Tuning an antibody against a HEAT repeat protein

The starting design is an antibody Fv that sits across helices and a loop of its target, a HEAT repeat domain-containing protein from Desulfobacterales. Every structure and outcome here is a computed prediction, with no lab measurement behind it.

The target sequence: MHRTTKNDPFGNLMDWGPVLDILGELADDGKLTKYQPGLIRILRYKGNWQLREEALKRVGEVQEPSDELILQVIDILDDDNIYYDARILAGNALVQLLKNLPDNYNHEISTAVQKVIDKHRKIPQPRFFKNALEYFHSELRQTPLFMN

The starting design: VH: EVQLQESGPSLVKPSQTLSLTCSVTGDSVTLNLWSWIRKFPGNKLEYMGYIFFGGLTFYHPSLKSRISITRDTSKNQYYLQLNSVTTEDTATYYCARIPYDYWGQGTSVTVSS VL: DIVLTQSPATLSVTPGDSVSLSCRASQSVHNFLHWYQQKSHESPRLLIKYASTLESGIPSRFSGSGSGTDFTLSINSVETEDFGMYFCQQLKENPLTFGGGTKLEIK

Co-folded model of the target and the binder:
Amino acid sequence: MHRTTKNDPFGNLMDWGPVLDILGELADDGKLTKYQPGLIRILRYKGNWQLREEALKRVGEVQEPSDELILQVIDILDDDNIYYDARILAGNALVQLLKNLPDNYNHEISTAVQKVIDKHRKIPQPRFFKNALEYFHSELRQTPLFMN
Amino acid sequence: EVQLQESGPSLVKPSQTLSLTCSVTGDSVTLNLWSWIRKFPGNKLEYMGYIFFGGLTFYHPSLKSRISITRDTSKNQYYLQLNSVTTEDTATYYCARIPYDYWGQGTSVTVSS
Amino acid sequence: DIVLTQSPATLSVTPGDSVSLSCRASQSVHNFLHWYQQKSHESPRLLIKYASTLESGIPSRFSGSGSGTDFTLSINSVETEDFGMYFCQQLKENPLTFGGGTKLEIK
């Protein structure tokens, strides 16, 4: 059982219905940026794939994403043991998150993202996932962080 | 629960444009990948194309000059437009979510004078 | 285009028989191959994804095997609701392609 905290209001992830309700409310109100530690905990939770996917659908809305959040989403995209659908949601979330970063942001994260995408473009993939990776690559090249 | 339903005309004249709608519930057309497939008389299935995040599309090369797949995020719908149809476009048309775990029930379209 | 050749075109069996359906690809598709069932007046139903992974809700009498160019759908002890068309689909390269189908019918 996980107690709520100031930056993690989600509670016990085994009780996922209330977790989803809180996630939806915070996302609809535009308040996710304050609760990144809770989002990271949800994204790391292996006990419920549906909860992780719902978080991936909204996590791109975070306006000032931390390095830890971005790296957690990268880890999901990079994990061959995760279903392609969830990995595609992670890639789309990364595109959104990186557009929300300031122009003077640390290039080490952008290098990590590029490396993961390039790695998976070079190995056998189903066509729809390969097209997704090409889309993520194209969108990331249009962000300020990658243009320099 | 994800559900898809096709709607549109059952009869289209040659040289006209076929327009179909897929209405989606239980998922968002701005997320995931949404496809159109058709089944010809004689049970031949043909992939037509799909629409992806941000509106990017991928089409079967043989249809590229006359197909358009679009979406309306406010209605949670996506669309097929197939221009300059001939009788060879007579088929049952399906919408489906990639990787094809959810399909609509199909809509039969006849192209005839 | 990657051509998928399904055999036999028609398979007549008695309920309780075990059967195997073949799908051969004109070039390697790795394991990026799905199997579908389609009954009369219904949409296709996904049975097996990525050559061998059983889709949720599909009876365990269905199984898939193979990789590369040679793939098999097996049905252990056919039931009356299993009669219909079976299609394979490759997801390796555009255009995505389907096999011509195998009709499973009652003997």

Residues are numbered sequentially along each chain rather than by an antibody scheme. Heavy-chain Leu33, Ile98 and Pro99 gather with light-chain Leu91 around the target's Phe128. The second heavy-chain binding loop, CDR-H2, lies along target Asn131 and Tyr135, while the light chain covers target Pro124 to Arg127. Each round mutates the parent sequence, meaning the best design so far.

Round 1 tries light-chain L96A, trimming a leucine that rests against target Arg127. The prediction is essentially no effect, so the parent sequence stays. Alanine makes no lasting contact, which suggests the leucine is dispensable, although a salt bridge also appears between heavy-chain Asp27 and target Lys57.

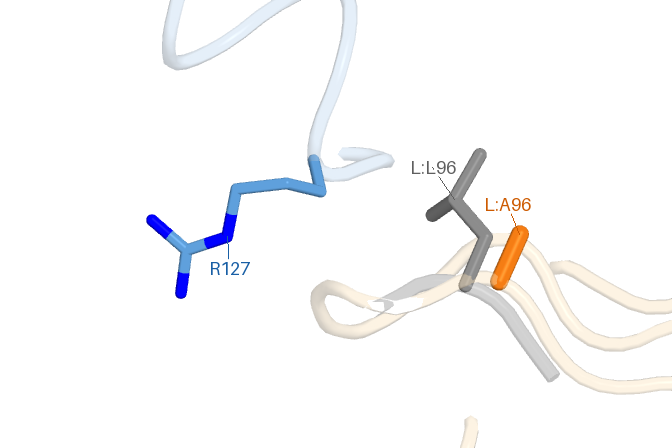
Light-chain L96A beside target Arg127, with the old side chain gray, the new one orange and the target blue. Dashes in these pictures mark polar contacts in a single prediction; a bond that most other predictions lack is treated as absent in the text.

Round 2 pairs light-chain F32T and E93Y. The phenylalanine covers target Pro124, Gln125 and Pro126, and the glutamate grazes Arg127. This binder is predicted to bind about as strongly as the parent sequence and is not kept. Its pose differs, with the threonine disengaged and the tyrosine against target Asn104 and Tyr105, so the tie says little about the original contacts.

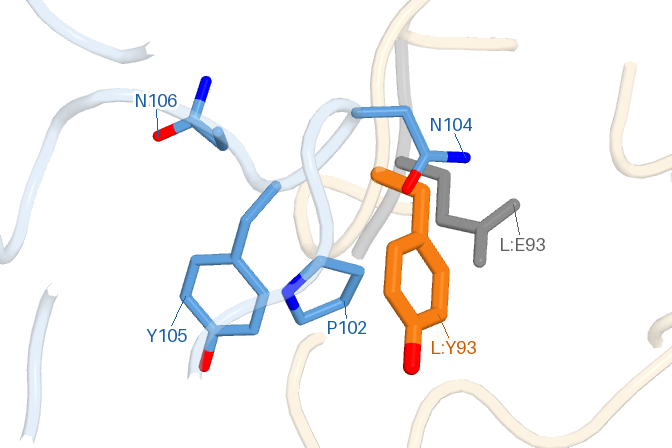
Light-chain E93Y near target Asn104 and Tyr105, with the old binder laid onto the new pose.

Round 3 makes heavy-chain G54L, at a CDR-H2 glycine that just brushes target Tyr135. The mutation is expected to impair binding severely and is dropped. No reliable pose emerges. The loop may need glycine's flexibility, or may lack room for a side chain.

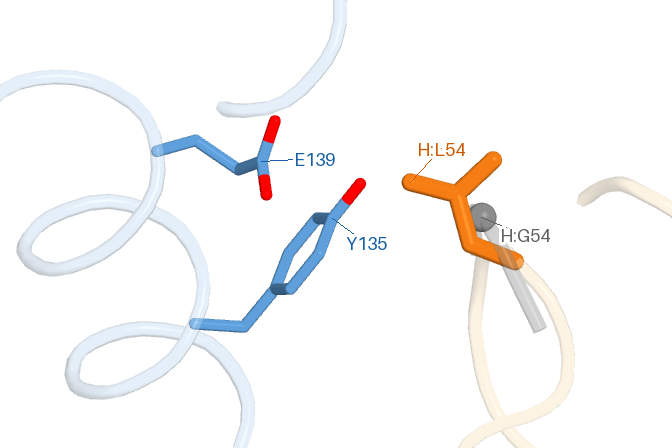
Heavy-chain G54L with target Tyr135 and Glu139.

Round 4 tests heavy-chain I98Y, where a CDR-H3 isoleucine presses on target Phe128. The prediction is strongly unfavorable, and the isoleucine stays. The antibody cannot be placed with confidence, perhaps because a tyrosine ring overcrowds this hydrophobic cluster.

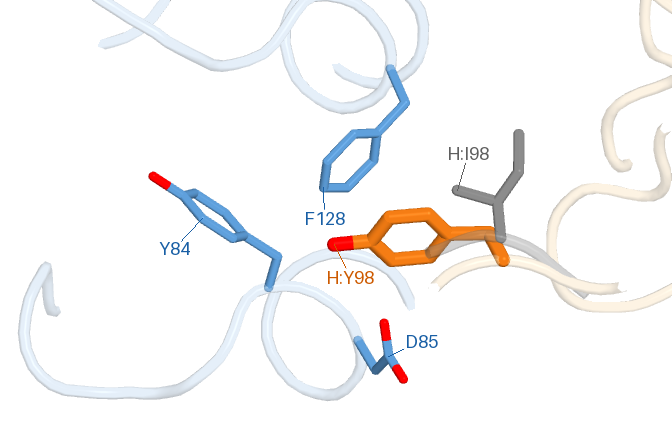
Heavy-chain I98Y with target Tyr84, Asp85 and Phe128.

Round 5 evaluates heavy-chain Y50M, replacing a tyrosine that hydrogen-bonds to target Asn131. Predicted binding is far weaker than for the parent sequence, which stands. The pose becomes uncertain, plausibly because methionine supplies neither the hydroxyl nor the rigid ring that positions it.

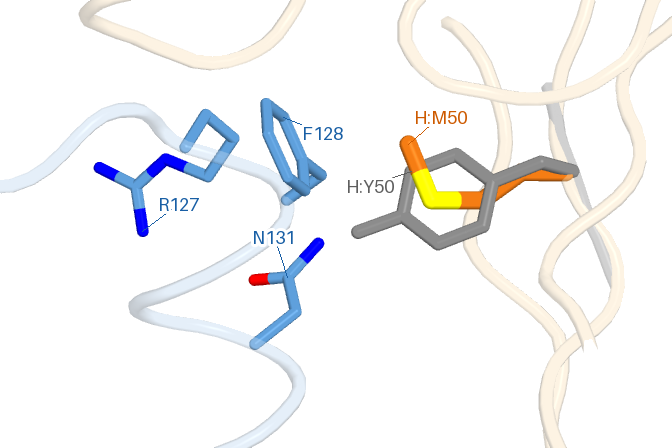
Heavy-chain Y50M with target Arg127, Phe128 and Asn131.

Round 6 combines heavy-chain G54D with the light-chain framework mutation K49E. The old residues only skim target Tyr135 and Tyr83, respectively. The pair sharply impairs modelled binding and is discarded. No dependable pose results. Losing the glycine again is a reasonable suspect, but the charge reversal could also contribute.

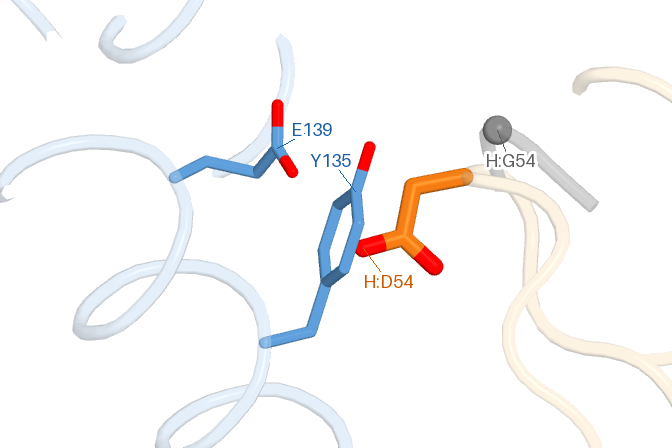
Heavy-chain G54D laid onto the earlier pose, near target Tyr135 and Glu139.

Round 7 returns to the isoleucine against target Phe128 with heavy-chain I98K. The computed effect is highly unfavorable, leaving the parent sequence unchanged. There is no convincing pose to inspect, but burying a charge is generally costly. With tyrosine also faring badly, this site seems to prefer a compact, nonpolar side chain.

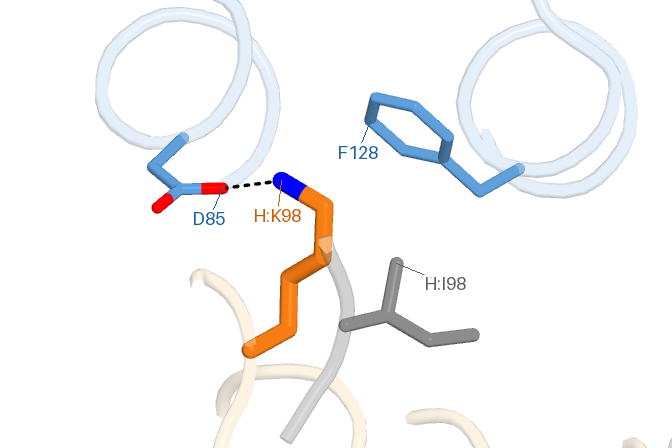
Heavy-chain I98K with target Asp85 and Phe128.

Round 8 moves next door with heavy-chain R97Y, at an arginine in marginal contact with target Asp85. This binder is expected to roughly match the parent sequence and is set aside. The tyrosine hydrogen-bonds to that aspartate and CDR-H2 gains packing, but heavy-chain Leu33 and Ile98 let go of target Ile88 and Phe128, respectively. The gains and losses may cancel.

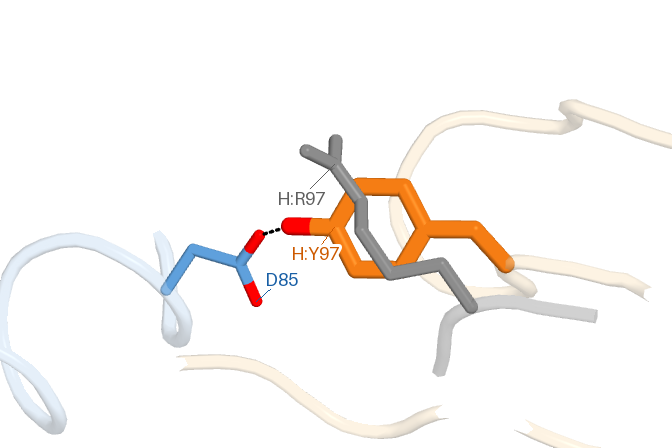
Heavy-chain R97Y with target Asp85.

Round 9 introduces heavy-chain L31Y in CDR-H1, where leucine lies against target Lys57 and Leu89. The mutation is predicted to improve binding and joins the parent sequence. Tyrosine keeps both contacts and adds a hydrogen bond to the backbone of Lys57, a likely source of the gain. The heavy-chain Asp27 salt bridge to that lysine appears too, but it also forms in rounds 1 and 8 without net benefit.

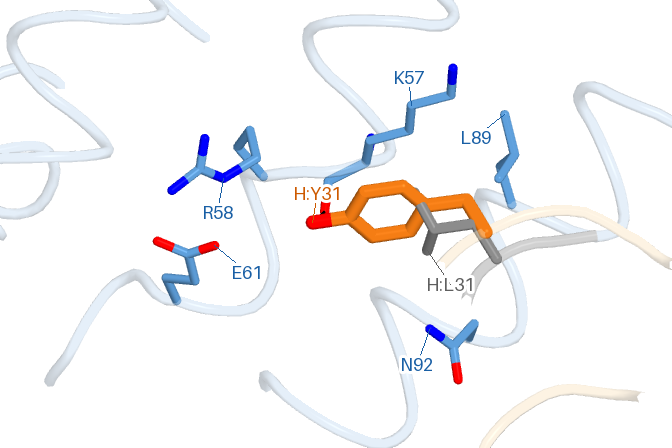
Heavy-chain L31Y among target residues including Lys57, Arg58 and Leu89.

Round 10 makes heavy-chain Y31N and F53E. The tyrosine holds target Lys57 and Leu89, while the phenylalanine nestles among Ile88, Leu89, Asn92, Tyr135 and Phe136. The prediction is very unfavorable, and neither mutation is kept. No trustworthy pose remains. Glutamate seems ill suited to such a greasy patch, though its effect cannot be separated from the loss of the tyrosine.

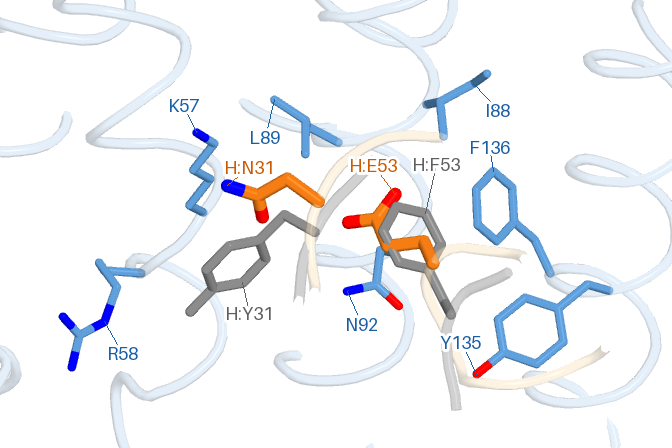
Heavy-chain Y31N and F53E laid onto the earlier pose, near target Lys57, Ile88, Leu89 and Tyr135.

Round 11 evaluates heavy-chain F52Y, adding a hydroxyl to a ring that touches target Ala132 and Tyr135. Computed binding is about level with the parent sequence, so phenylalanine stays. Tyrosine retains those contacts and reaches target Ile88, apparently to little advantage.

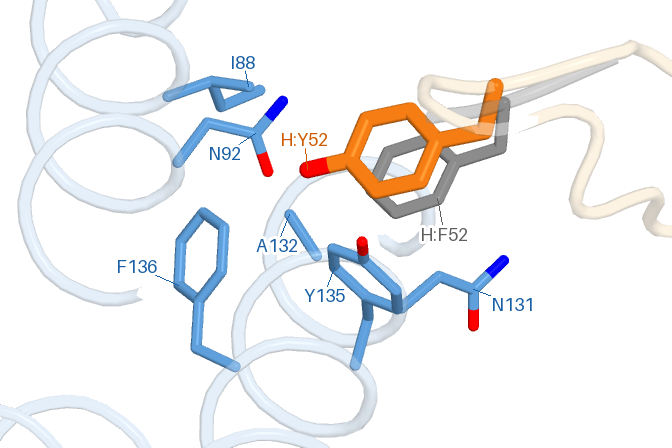
Heavy-chain F52Y near target Ile88, Ala132 and Tyr135.

Round 12 shrinks the same phenylalanine, still against target Ala132 and Tyr135, with heavy-chain F52L. This is expected to improve binding and is carried forward. Leucine touches only Tyr135, but heavy-chain Tyr50 now meets target Phe128, and light-chain Asn94 hydrogen-bonds to target Asn131. A smaller side chain may let the neighbors settle, outweighing a lost salt bridge between heavy-chain Arg97 and target Asp85.

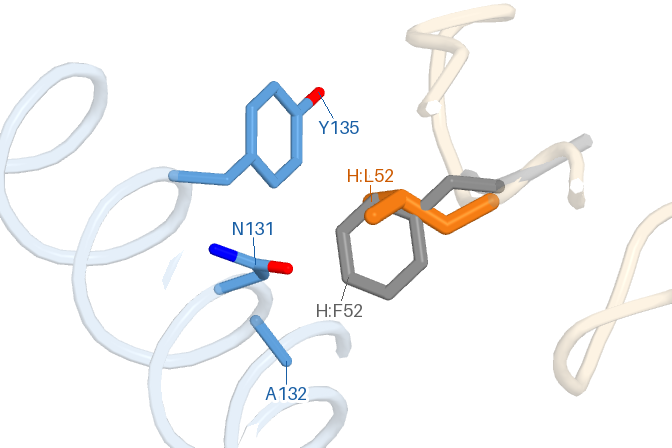
Heavy-chain F52L with target Asn131, Ala132 and Tyr135.

Round 13 tries heavy-chain F58T, at a ring leaning on target Asn131. No appreciable effect is predicted, and the parent sequence stays. Threonine hydrogen-bonds to Asn131, but light-chain Asn94 stops doing so and heavy-chain Leu33 leaves target Phe128. It looks like an even trade.

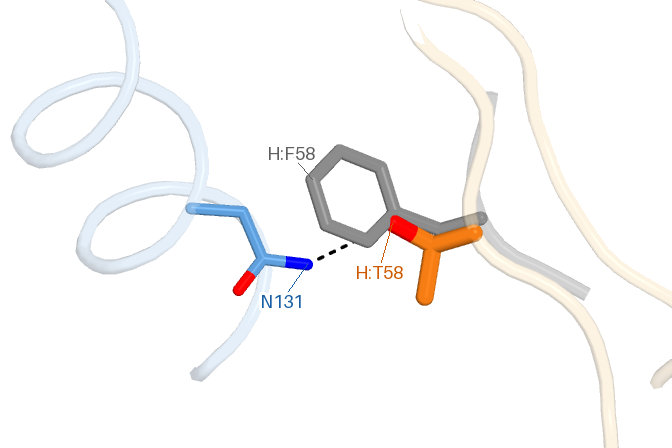
Heavy-chain F58T with target Asn131.

Round 14 combines heavy-chain Y31S and light-chain F32A, replacing the rings on target Lys57 and the Pro124 to Pro126 loop, respectively. This binder is predicted to bind far more weakly than the parent sequence and is dropped. Its placement is unresolved. Stripping aromatic surface from both chains may be too much, though neither mutation can be blamed alone.

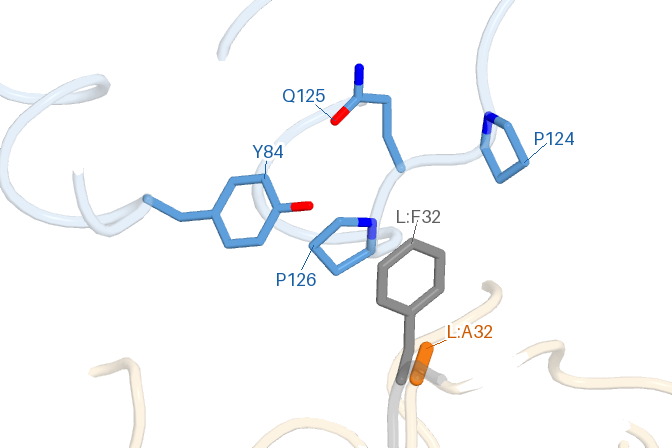
Light-chain F32A laid onto the earlier pose, with target Tyr84, Pro124, Gln125 and Pro126.

Round 15 makes light-chain N94D in CDR-L3, where asparagine rests on target Arg127 and hydrogen-bonds to Asn131. The mutation improves predicted binding and enters the parent sequence. Aspartate makes the same contacts, so they do not explain the gain. Its negative charge may simply complement the nearby arginine.

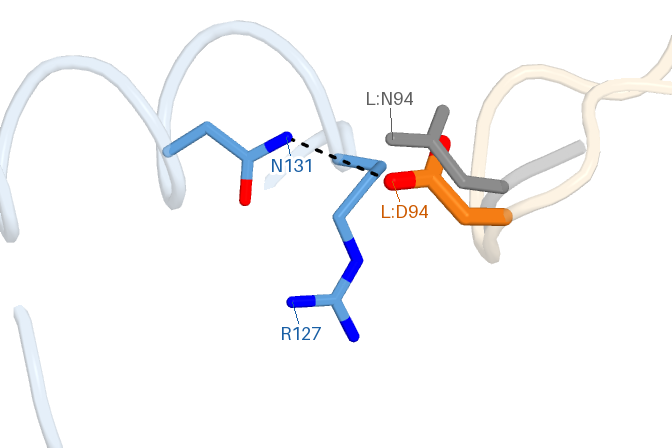
Light-chain N94D with target Arg127 and Asn131.

Round 16 pairs heavy-chain N32R and L52P. The asparagine scarcely reaches target Asp85 and Leu89, and the leucine now lies against Ala132 and Tyr135. The prediction is favorable, and both are kept. Arginine forms salt bridges with target Glu53 and Asp85, despite the like charge of Lys57 nearby, while proline has no stable contact. Light-chain Lys92 gains a backbone hydrogen bond to target Arg127. Meanwhile, heavy-chain Asp27 loses its salt bridge, and heavy-chain Phe53 leaves target Ile88 and Phe136. The new charge pairs are a tempting explanation, but proline could also reshape its loop, and neither mutation is tested alone.

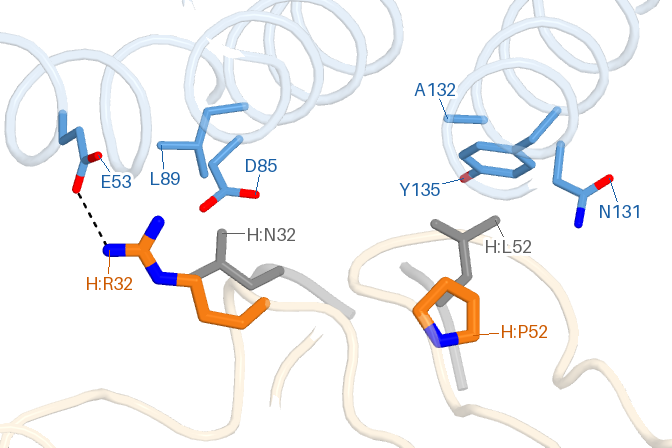
Heavy-chain N32R and L52P near target Glu53, Asp85, Ala132 and Tyr135.

The best design carries heavy-chain L31Y, N32R and F52P with light-chain N94D. Its interface is confidently modelled, and it is predicted to bind far better than the start.

The final design: VH: EVQLQESGPSLVKPSQTLSLTCSVTGDSVTYRLWSWIRKFPGNKLEYMGYIPFGGLTFYHPSLKSRISITRDTSKNQYYLQLNSVTTEDTATYYCARIPYDYWGQGTSVTVSS VL: DIVLTQSPATLSVTPGDSVSLSCRASQSVHNFLHWYQQKSHESPRLLIKYASTLESGIPSRFSGSGSGTDFTLSINSVETEDFGMYFCQQLKEDPLTFGGGTKLEIK

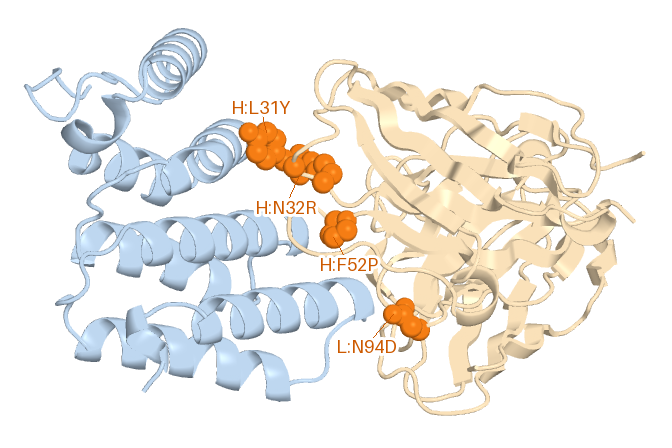
The whole final complex, with the target pale blue, the binder pale orange and side chains that differ from the start as orange spheres.

The predictions favor a hydrophobic center around target Phe128, built from heavy-chain Leu33, Ile98 and Pro99 and light-chain Leu91, with heavy-chain Tyr50 hydrogen-bonding to target Asn131. Around it, they favor tyrosine at heavy-chain 31, and the best design retains rings at heavy-chain 53 and light-chain 32. Complementary charge also seems welcome: aspartate at light-chain 94 near target Arg127 and, at least alongside heavy-chain Pro52, arginine at heavy-chain 32 facing target Glu53 and Asp85. Heavy-chain 52 needs no ring. The changes the predictions argue against are a bulky or charged residue at heavy-chain 98, replacing heavy-chain Gly54 or Tyr50, and removing two of the surrounding rings at heavy-chain 31, heavy-chain 53 and light-chain 32 together.